User: The target is a regulator of ribonuclease activity B domain-containing protein from Microbulbifer hydrolyticus: MKLVEELMQAAEADTDVLRSLDSNGDRFSVPRDVDFLIRATSRENAEIIAGFVNDFSYGAANTQESDGQWSVLIIVHMPVTQPVILSVSGFMLCIARLFGAEYDGWGCIAAGKT
The starting nanobody is: QVQLVESGGGSVQAGGSLRLSCAASGNLLDLYRMGWFRQGPGKEREGVASILPLFGRTYYTDSVKGRFTISQDNAKNTIYLQMNSLKPEDTAMYFCAGSERYQGGLFEPDFFPYWGRGTQVTVSS

Predicted starting complex, target first:
Amino acid sequence: MKLVEELMQAAEADTDVLRSLDSNGDRFSVPRDVDFLIRATSRENAEIIAGFVNDFSYGAANTQESDGQWSVLIIVHMPVTQPVILSVSGFMLCIARLFGAEYDGWGCIAAGKT
Amino acid sequence: QVQLVESGGGSVQAGGSLRLSCAASGNLLDLYRMGWFRQGPGKEREGVASILPLFGRTYYTDSVKGRFTISQDNAKNTIYLQMNSLKPEDTAMYFCAGSERYQGGLFEPDFFPYWGRGTQVTVSS
């Protein structure tokens, strides 16, 4: 799949999460912890990705493994206004592709509920 | 595919405590998101607490923060909800939910494909 097509599909998935948060009363402009997940190919791959993210302050990254599957969890304290979350989510997809890993998406809890 | 079974519900006086359990049929660490939801009389289902079992990270709604604690026992493939300082407003059917996917809100029911049958918690004044 070409990267542009992957970015378009990710943006649609990101918008679905935003609709759900909106229906739960989320105020998109209120910062909250947002979790991004990358599925890495090996321990070394996960550690390189986490190191890159941490060293350049793109987020707080840590790695974990279960049954030989390595994953990188990246946490960013940020708002989820549409252009911001689509840009950051798209960046995480690009990181995954550049390091030969797979981006699995993001999540958070609703913030600023009235 | 994945089966979730809650237990530990019951009746208690206000100020009391209860501990709920949710046993998963498979490896808990394959469930990237799990959580407790509740539905009170005449109310919509709402999130209570969530956990990312692989990473051990926990999240709480404001209404239960400081009173409820979600935890996990990986050897038993089980998550727990310790409920302290219970109030009548905590009366609800409590449901365990899980997902093998990461994308989605942590308290958004639509992003959780696996659900238990629920266990009733009743708090009398």
């Amino acid at each position: 799949m070409k990267l542009v097509e992957e970015l378009m599909q990710a943006a649609e998935a990101d918008t679905d999460v935003l609709r759900s948060l909106d229906s739960n009363g989320d105020r998109f402009s209120v910062p909250r912890d947002v979790d991004f997940l990358i599925r890495a190919t090996s321990r070394e791959n996960a550690e390189i990705i986490a190191g890159f993210v941490n060293d350049f302050s793109y987020g707080a990254a840590n790695t974990q493994e279960s049954d030989g599957q390595w994953s990188v969890l990246i946490i960013v304290h940020m708002p989820v206004t549409q252009p911001v979350i689509l840009s950051v989510s798209g960046f995480m997809l690009c990181i995954a592709r550049l390091f030969g890993a797979e981006y699995d998406g993001w999540g958070c809890i609703a913030a600023g509920k009235t | 595919q994945v089966q979730l079974v809650e237990s530990g519900g019951g009746s208690v006086q206000a100020g009391g405590s209860l501990r709920l359990s949710c046993a998963a049929s498979g490896n808990l660490l394959d469930l990237y998101r799990m959580g407790w939801f509740r539905q009170g009389p005449g109310k919509e289902r709402e999130g209570v607490a969530s956990i990312l079992p692989l990473f051990g990270r926990t999240y709480y709604t404001d209404s239960v923060k400081g009173r409820f604690t979600i935890s996990q026992d990986n050897a038993k493939n089980t998550i727990y909800l310790q409920m302290n300082s219970l109030k009548p407003e905590d009366t609800a059917m409590y449901f365990c939910a899980g997902s093998e996917r990461y994308q989605g809100g942590l308290f958004e029911p639509d992003f959780f494909p696996y659900w238990g049958r629920g266990t009733q918690v009743t708090v009398s004044s």
Where does it sit?

Model: Numbering each chain sequentially, CDR1 and CDR2 lie over target strands bearing Leu37, Gln64 and Leu73. CDR3 runs between the target's Trp106 strand and the helix bearing Val17 and Ser20. All structures and outcomes here are computed, so they are plausible but experimentally unverified.

User: Is Phe55Leu with Gly104Ser likely to harm binding?

Model: Yes, the predicted harm is large. In CDR2, Phe55 rests on target Leu37, Gln64, Ser71 and Leu73. The variant docks differently, leaving Leu55 grazing the helix, although Ser104 in CDR3 adds hydrogen bonds to target Trp106. Either swap could cause the shift.

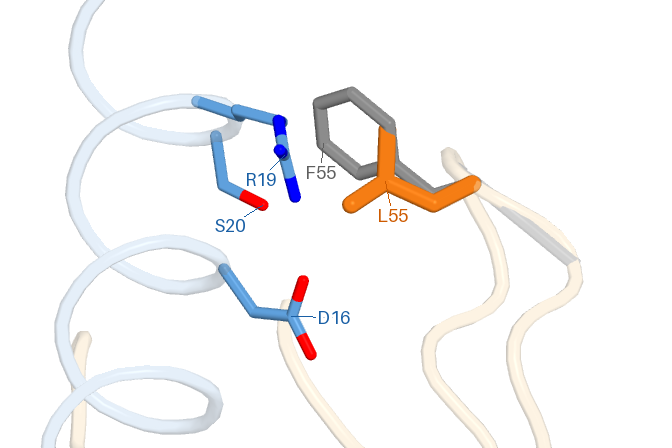
Phe55Leu near target Asp16, Arg19 and Ser20, with the old binder overlaid on the new pose (old side chain gray, new orange, target blue). Dashes in these pictures mark polar contacts in a single prediction; the discussion ignores those that don't recur across predictions.

User: How does Phe55Leu with Arg57Tyr compare with the parent sequence?

Model: It probably falls far short. No reliable pose emerges, so new contacts are unknown. It gives up both the Phe55 ring and the arginine that lies against target Ile75.

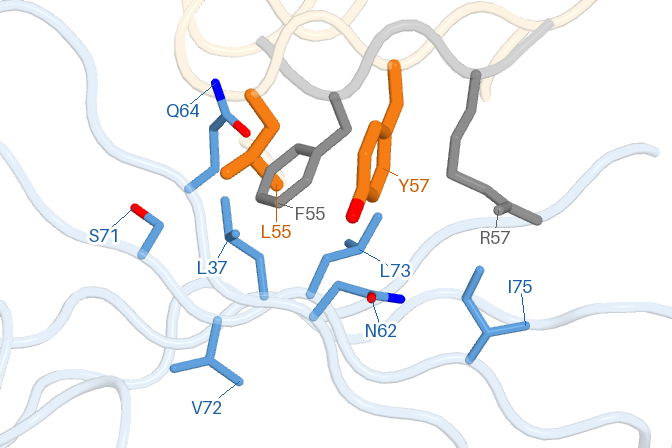
Phe55Leu and Arg57Tyr with target Leu37, Leu73 and Ile75.

User: Would I regret ordering Tyr32Phe, Leu54Pro and Phe107Ile?

Model: Probably; predicted binding worsens. Without its hydroxyl, CDR1's Phe32 loses hydrogen bonds to target Arg39 and Ser71. Pro54 leaves target Gln64, while Ile107 keeps the contact with target Ile109, so the first two swaps look more suspect.

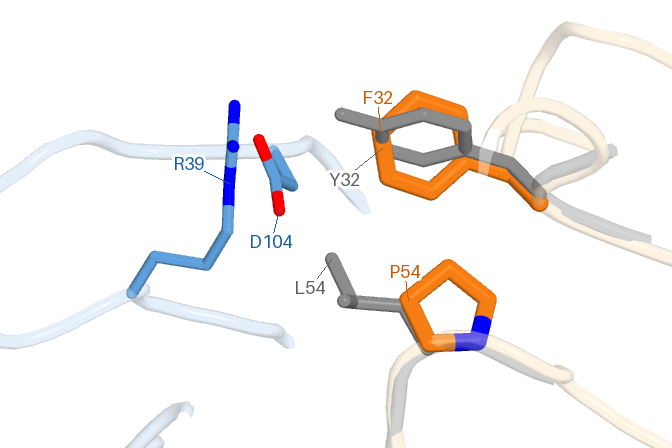
Tyr32Phe and Leu54Pro, old binder overlaid on the new pose, with target Arg39 and Asp104.

User: Should I expect a boost from Asn27His, Leu29Gln and Glu108Ala?

Model: No, expect a steep decline. His27 loses a hydrogen bond to target Asp67, and Ala108 cannot replace glutamate's bonds to target Ser20 and Asn24. Gln29 still touches target Ser66. The lost polar links may explain it.

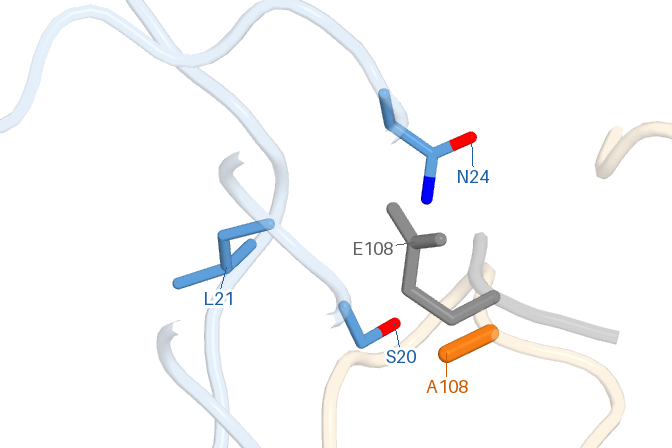
Glu108Ala with target Ser20, Leu21 and Asn24.

User: Which is predicted to bind more strongly, Tyr102Phe with Phe111Trp or the parent sequence?

Model: The variant appears far stronger in the model and becomes the parent sequence. Phe102 keeps target Leu37, Leu73 and Trp106, trading Asp104 for Phe36; this largely greasy patch may prefer a ring without a hydroxyl. Trp111 extends along the target helix to Asp16 and hydrogen-bonds to Ser20. Binder Arg57 also gains a salt bridge to target Asp35. The swaps' shares cannot be separated.

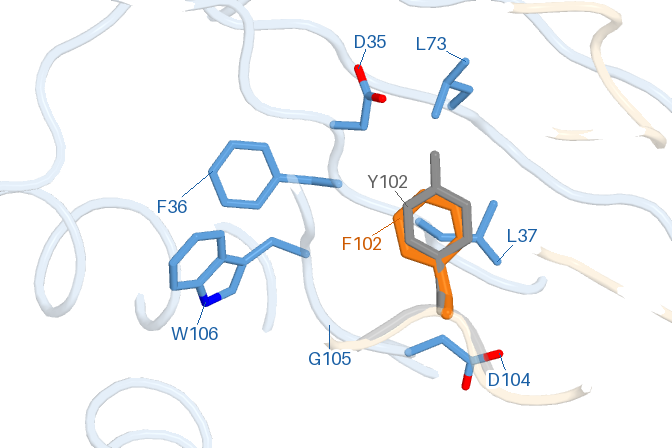
Tyr102Phe with target Phe36, Leu37, Leu73 and Trp106.

User: Would the variant with Leu52Ser, Phe55Tyr and Trp111Tyr be expected to bind less well?

Model: Yes, much less well in the model. Ser52 leaves target Leu73, Tyr55 loses target Asn62, Thr63 and Ser71, and Tyr111 lacks tryptophan's bond to target Ser20. Packing thins on both strands and helix.

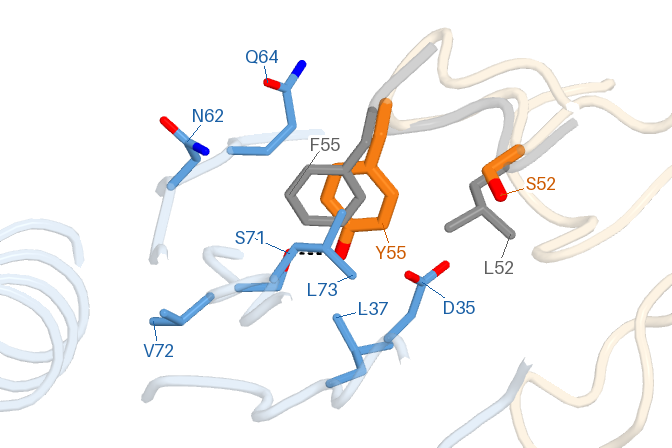
Phe55Tyr and Leu52Ser with target Leu37, Gln64 and Leu73.

User: Are Leu29Ile, Tyr32Phe and Phe55Ile likely to hurt?

Model: Yes, probably badly. Ile29 shifts from target Ser66 to Asp67, and Phe32 retains tyrosine's packing. Ile55 keeps only target Leu73, suggesting that a branched chain cannot cover the surface the flat ring does.

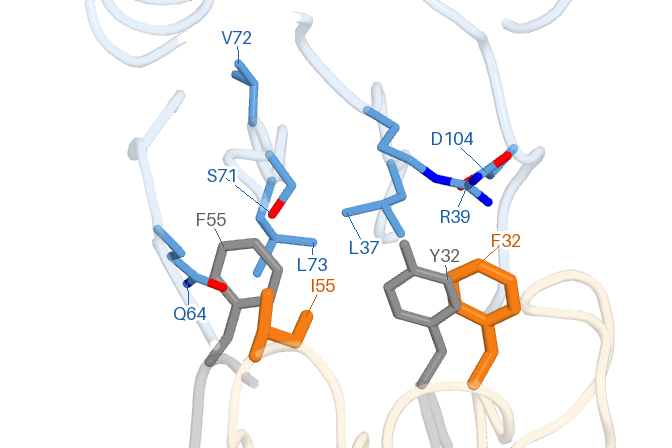
Phe55Ile and Tyr32Phe with target Leu37, Arg39 and Leu73.

User: How do Gln103Thr, Gly104Glu and Trp111Ile measure up?

Model: They probably do far worse, and the model cannot place the binder with confidence. In the parent sequence, positions 103 and 104 bond to target Trp106 and Trp111 covers the helix, so several CDR3 supports change together.

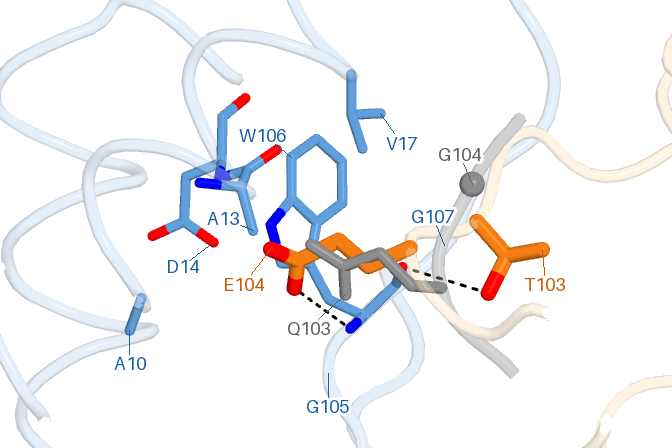
Gly104Glu and Gln103Thr with target Asp14, Val17 and Trp106.

User: Would I regret Gly105Val with Trp111Phe?

Model: Not really; predicted binding is about unchanged. Val105 reaches target Leu21 where glycine offered little contact, while Phe111 loses target Asp16, Val17 and the hydrogen bond to Ser20. Gain and loss may cancel, and neither swap is kept.

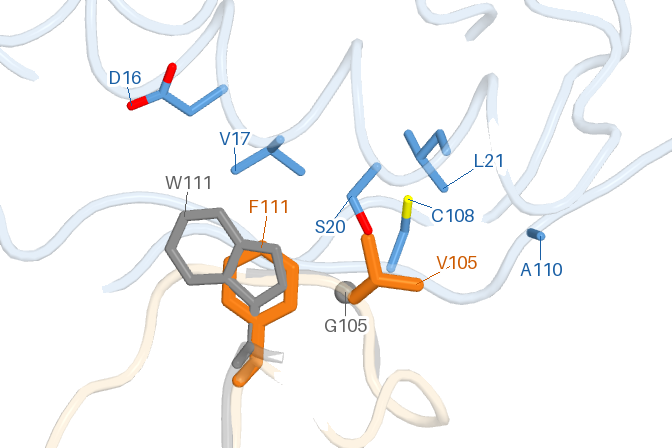
Trp111Phe and Gly105Val with target Val17, Ser20 and Leu21.

User: Should I expect Leu54Glu, Phe102Trp and Phe107Gly to boost binding?

Model: No, expect a large drop. Glu54 forms a salt bridge with target Arg39, and Trp102 hydrogen-bonds to target Asp35. However, Gly107 nearly abandons target Ile109, and CDR1 loses target Ser66 and Asp67. The new bonds apparently cannot compensate.

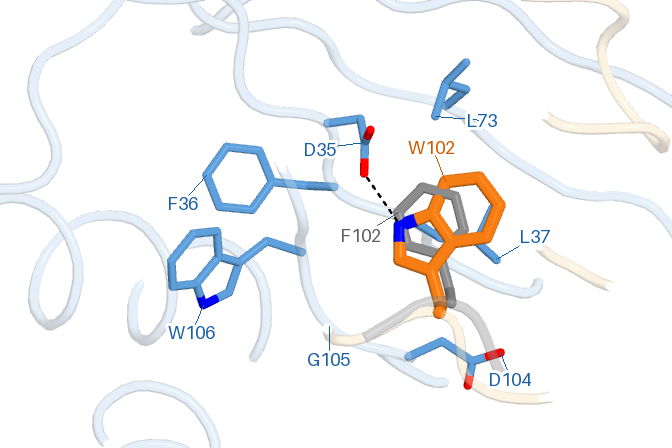
Phe102Trp with target Asp35, Leu37 and Trp106.

User: Rank Asp30Glu, Phe55His and Glu108Asp against the parent sequence.

Model: The parent sequence is predicted to bind far more strongly. Glu30 moves clear of target Asp67, and Asp108 preserves the helix hydrogen bonds. Suspicion falls on the more polar His55, which bonds to target Ser71 but loses Leu37, Asn62 and Thr63.

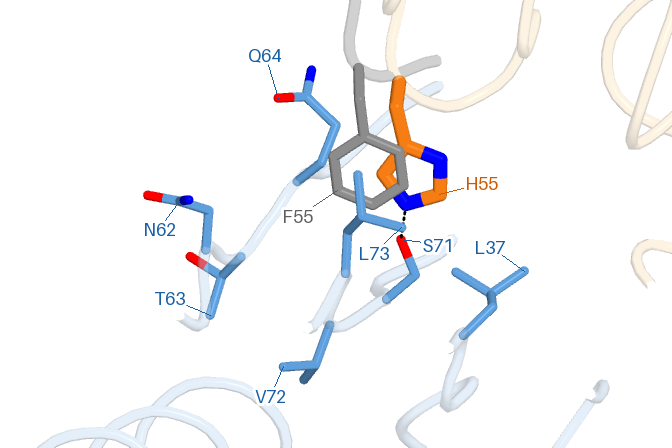
Phe55His with target Leu37, Ser71 and Leu73.

User: Is the variant with Tyr32Arg, Gly105Val and Phe107Leu predicted to bind less well?

Model: No, it is predicted to bind better and becomes the parent sequence. Arg32 gains a salt bridge to target Asp104, despite lying near the positive target Arg39. Val105 rests against target Ser20 and Leu21, and Leu107 keeps target Ile109. Added helix packing may help, but no swap is isolated.

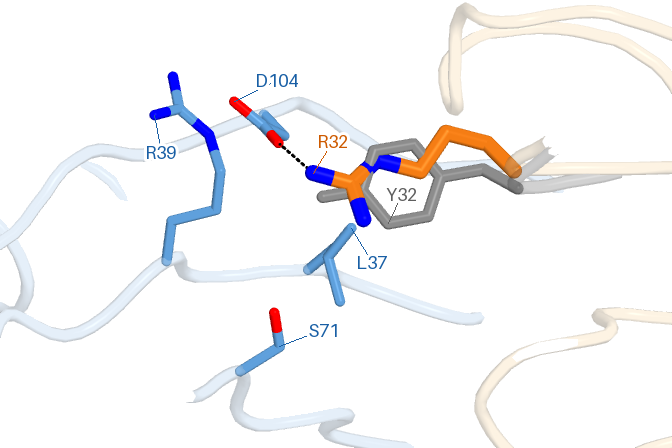
Tyr32Arg with target Leu37, Arg39 and Asp104.

User: Are Leu29Phe, Arg32Ser and Leu107Phe likely to be harmful?

Model: No, likely neutral, so the parent sequence stays. Phe29 and Phe107 keep target Ser66 and Ile109 respectively. Ser32 loses the salt bridge to target Asp104, which suggests that it is dispensable.

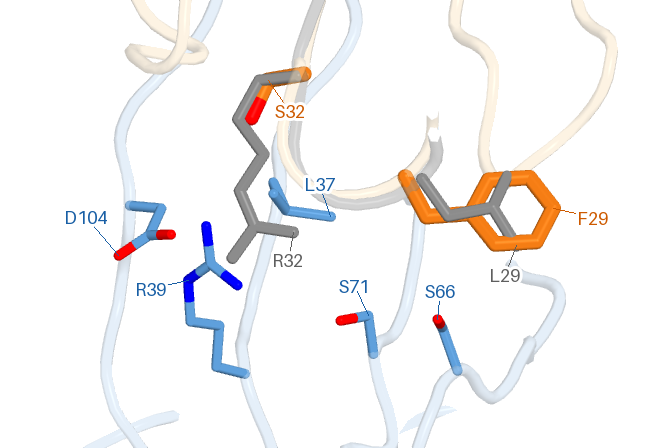
Arg32Ser and Leu29Phe with target Arg39, Ser66 and Asp104.

User: Evaluate Arg32Tyr, Leu106Ile and Glu108Asp.

Model: They probably match the parent sequence, which stays. Tyr32 replaces the salt bridge with a hydrogen bond to target Asp104. Ile106 preserves the backbone bond to target Cys108, and Asp108 bonds to target Ser20 as well as Asn24.

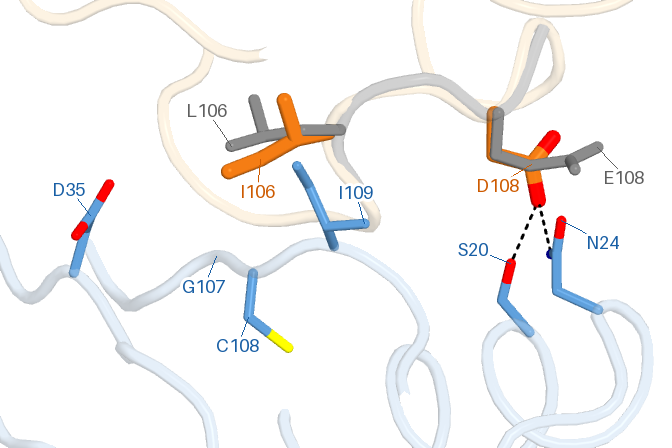
Leu106Ile and Glu108Asp with target Ser20, Asn24 and Cys108.

User: Would I regret Leu29Phe, Gly104Asn and Leu107Phe?

Model: Not really; predicted binding holds level, and nothing is carried forward. Both phenylalanines keep the leucines' partners. Asn104 retains glycine's bond to target Trp106, which runs between backbones and needs no side chain.

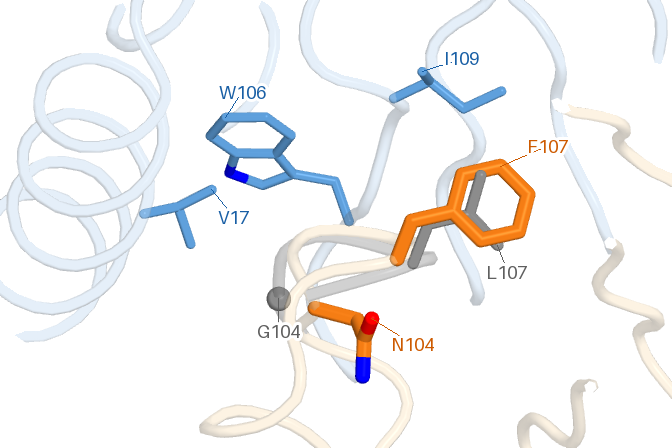
Gly104Asn and Leu107Phe with target Val17, Trp106 and Ile109.

User: Should I expect gains from Arg32Glu, Phe102Trp and Gly104Ile?

Model: No, expect little change; the parent sequence stays. Glu32 reverses the charge pairing, attracting target Arg39 while facing target Asp104. Trp102 keeps most packing and bonds to target Asp35, perhaps offsetting Ile104's lost backbone bond to target Trp106.

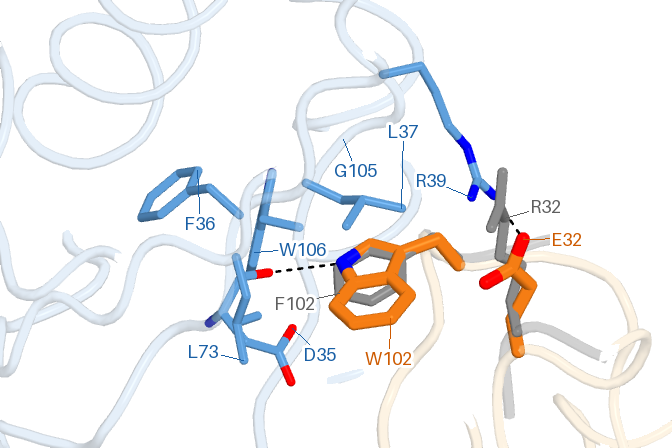
Phe102Trp and Arg32Glu with target Asp35, Leu37 and Arg39.

User: Which is predicted to be stronger, the parent sequence or Leu52Tyr, Gly104Arg and Glu108Pro?

Model: The parent sequence, by prediction. Arg104 keeps its backbone bond, but Pro108 loses the hydrogen bond to target Asn24. Bulkier Tyr52 settles on target Leu37 and Leu73, possibly crowding binder Phe55, which loses Leu37.

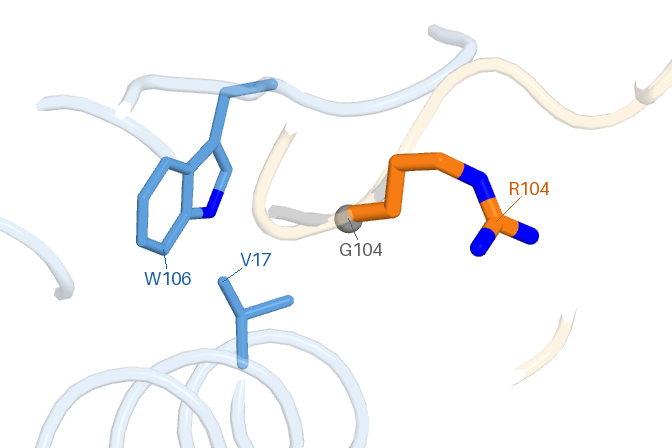
Gly104Arg with target Val17 and Trp106.

User: Would Arg32Tyr with Glu108Asp be expected to bind less well?

Model: No, likely about as well, so the parent sequence stays. Tyr32 keeps target Leu37 without the salt bridge, and the shorter Asp108 still reaches target Asn24.

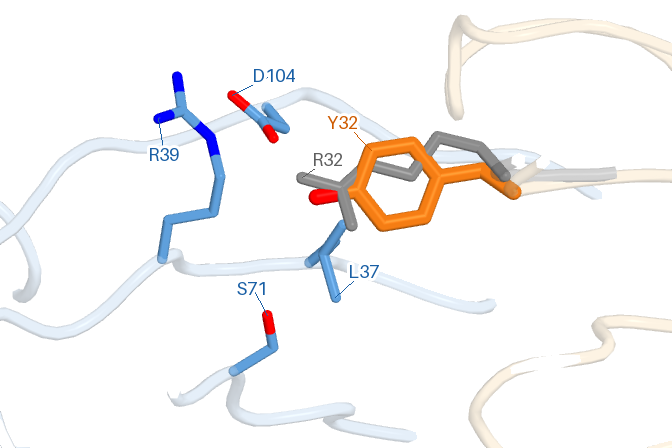
Arg32Tyr with target Leu37, Arg39 and Asp104.

User: Is Leu54Phe with Phe102Tyr likely to hurt?

Model: Yes, it is likely harmful. Phe54 spreads from target Gln64 onto Glu65, Ser66 and Ser71, but Tyr102 loses target Asp35, Phe36, Leu73, Gly105 and Trp106. That fits a hydroxyl being unwelcome here, although Phe54 may contribute.

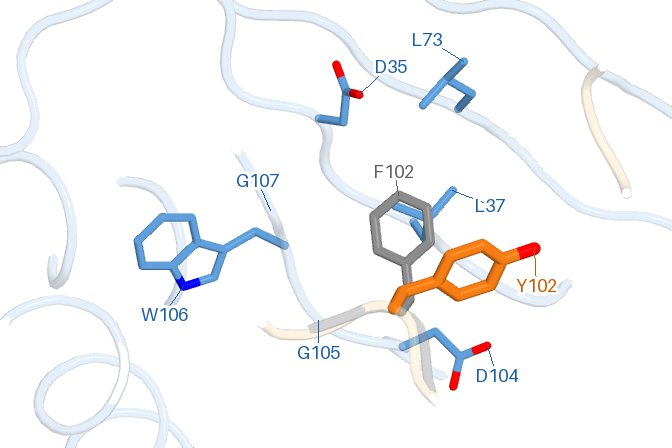
Phe102Tyr with target Leu37, Leu73 and Trp106.

User: Which design comes out best?

Model: The one carrying Tyr32Arg, Tyr102Phe, Gly105Val, Phe107Leu and Phe111Trp, predicted to bind far better than the start, with a confidently modelled interface: QVQLVESGGGSVQAGGSLRLSCAASGNLLDLRRMGWFRQGPGKEREGVASILPLFGRTYYTDSVKGRFTISQDNAKNTIYLQMNSLKPEDTAMYFCAGSERFQGVLLEPDWFPYWGRGTQVTVSS

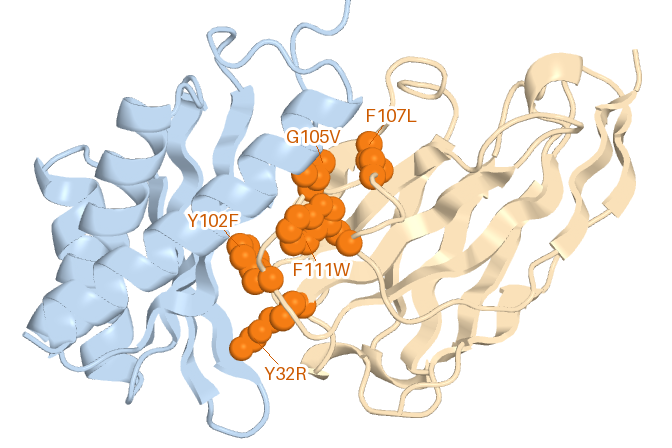
The final complex, target pale blue and binder pale orange, with changed side chains as orange spheres.

User: What does this target want from a binder?

Model: The predictions favor phenylalanines at binder positions 55 and 102, covering target Leu37 and Leu73. Every variant replacing Phe55 fares far worse, though none changes it alone. Position 102 can tolerate tryptophan, while tyrosine looks poorer.

They also favor CDR3 backbone bonds from positions 104 and 106 to target Trp106 and Cys108, with Gln103, Val105 and Trp111 against the helix. Position 107 suits a hydrophobic side chain on target Ile109, and 108 an acidic one reaching target Asn24. Arg57 pairs with target Asp33 and Asp35, while position 32 accepts varied chemistry.

They argue against glycine at 107, alanine or proline at 108, and trading broad hydrophobic packing for isolated polar bonds, with the caveat that each appears only alongside other swaps.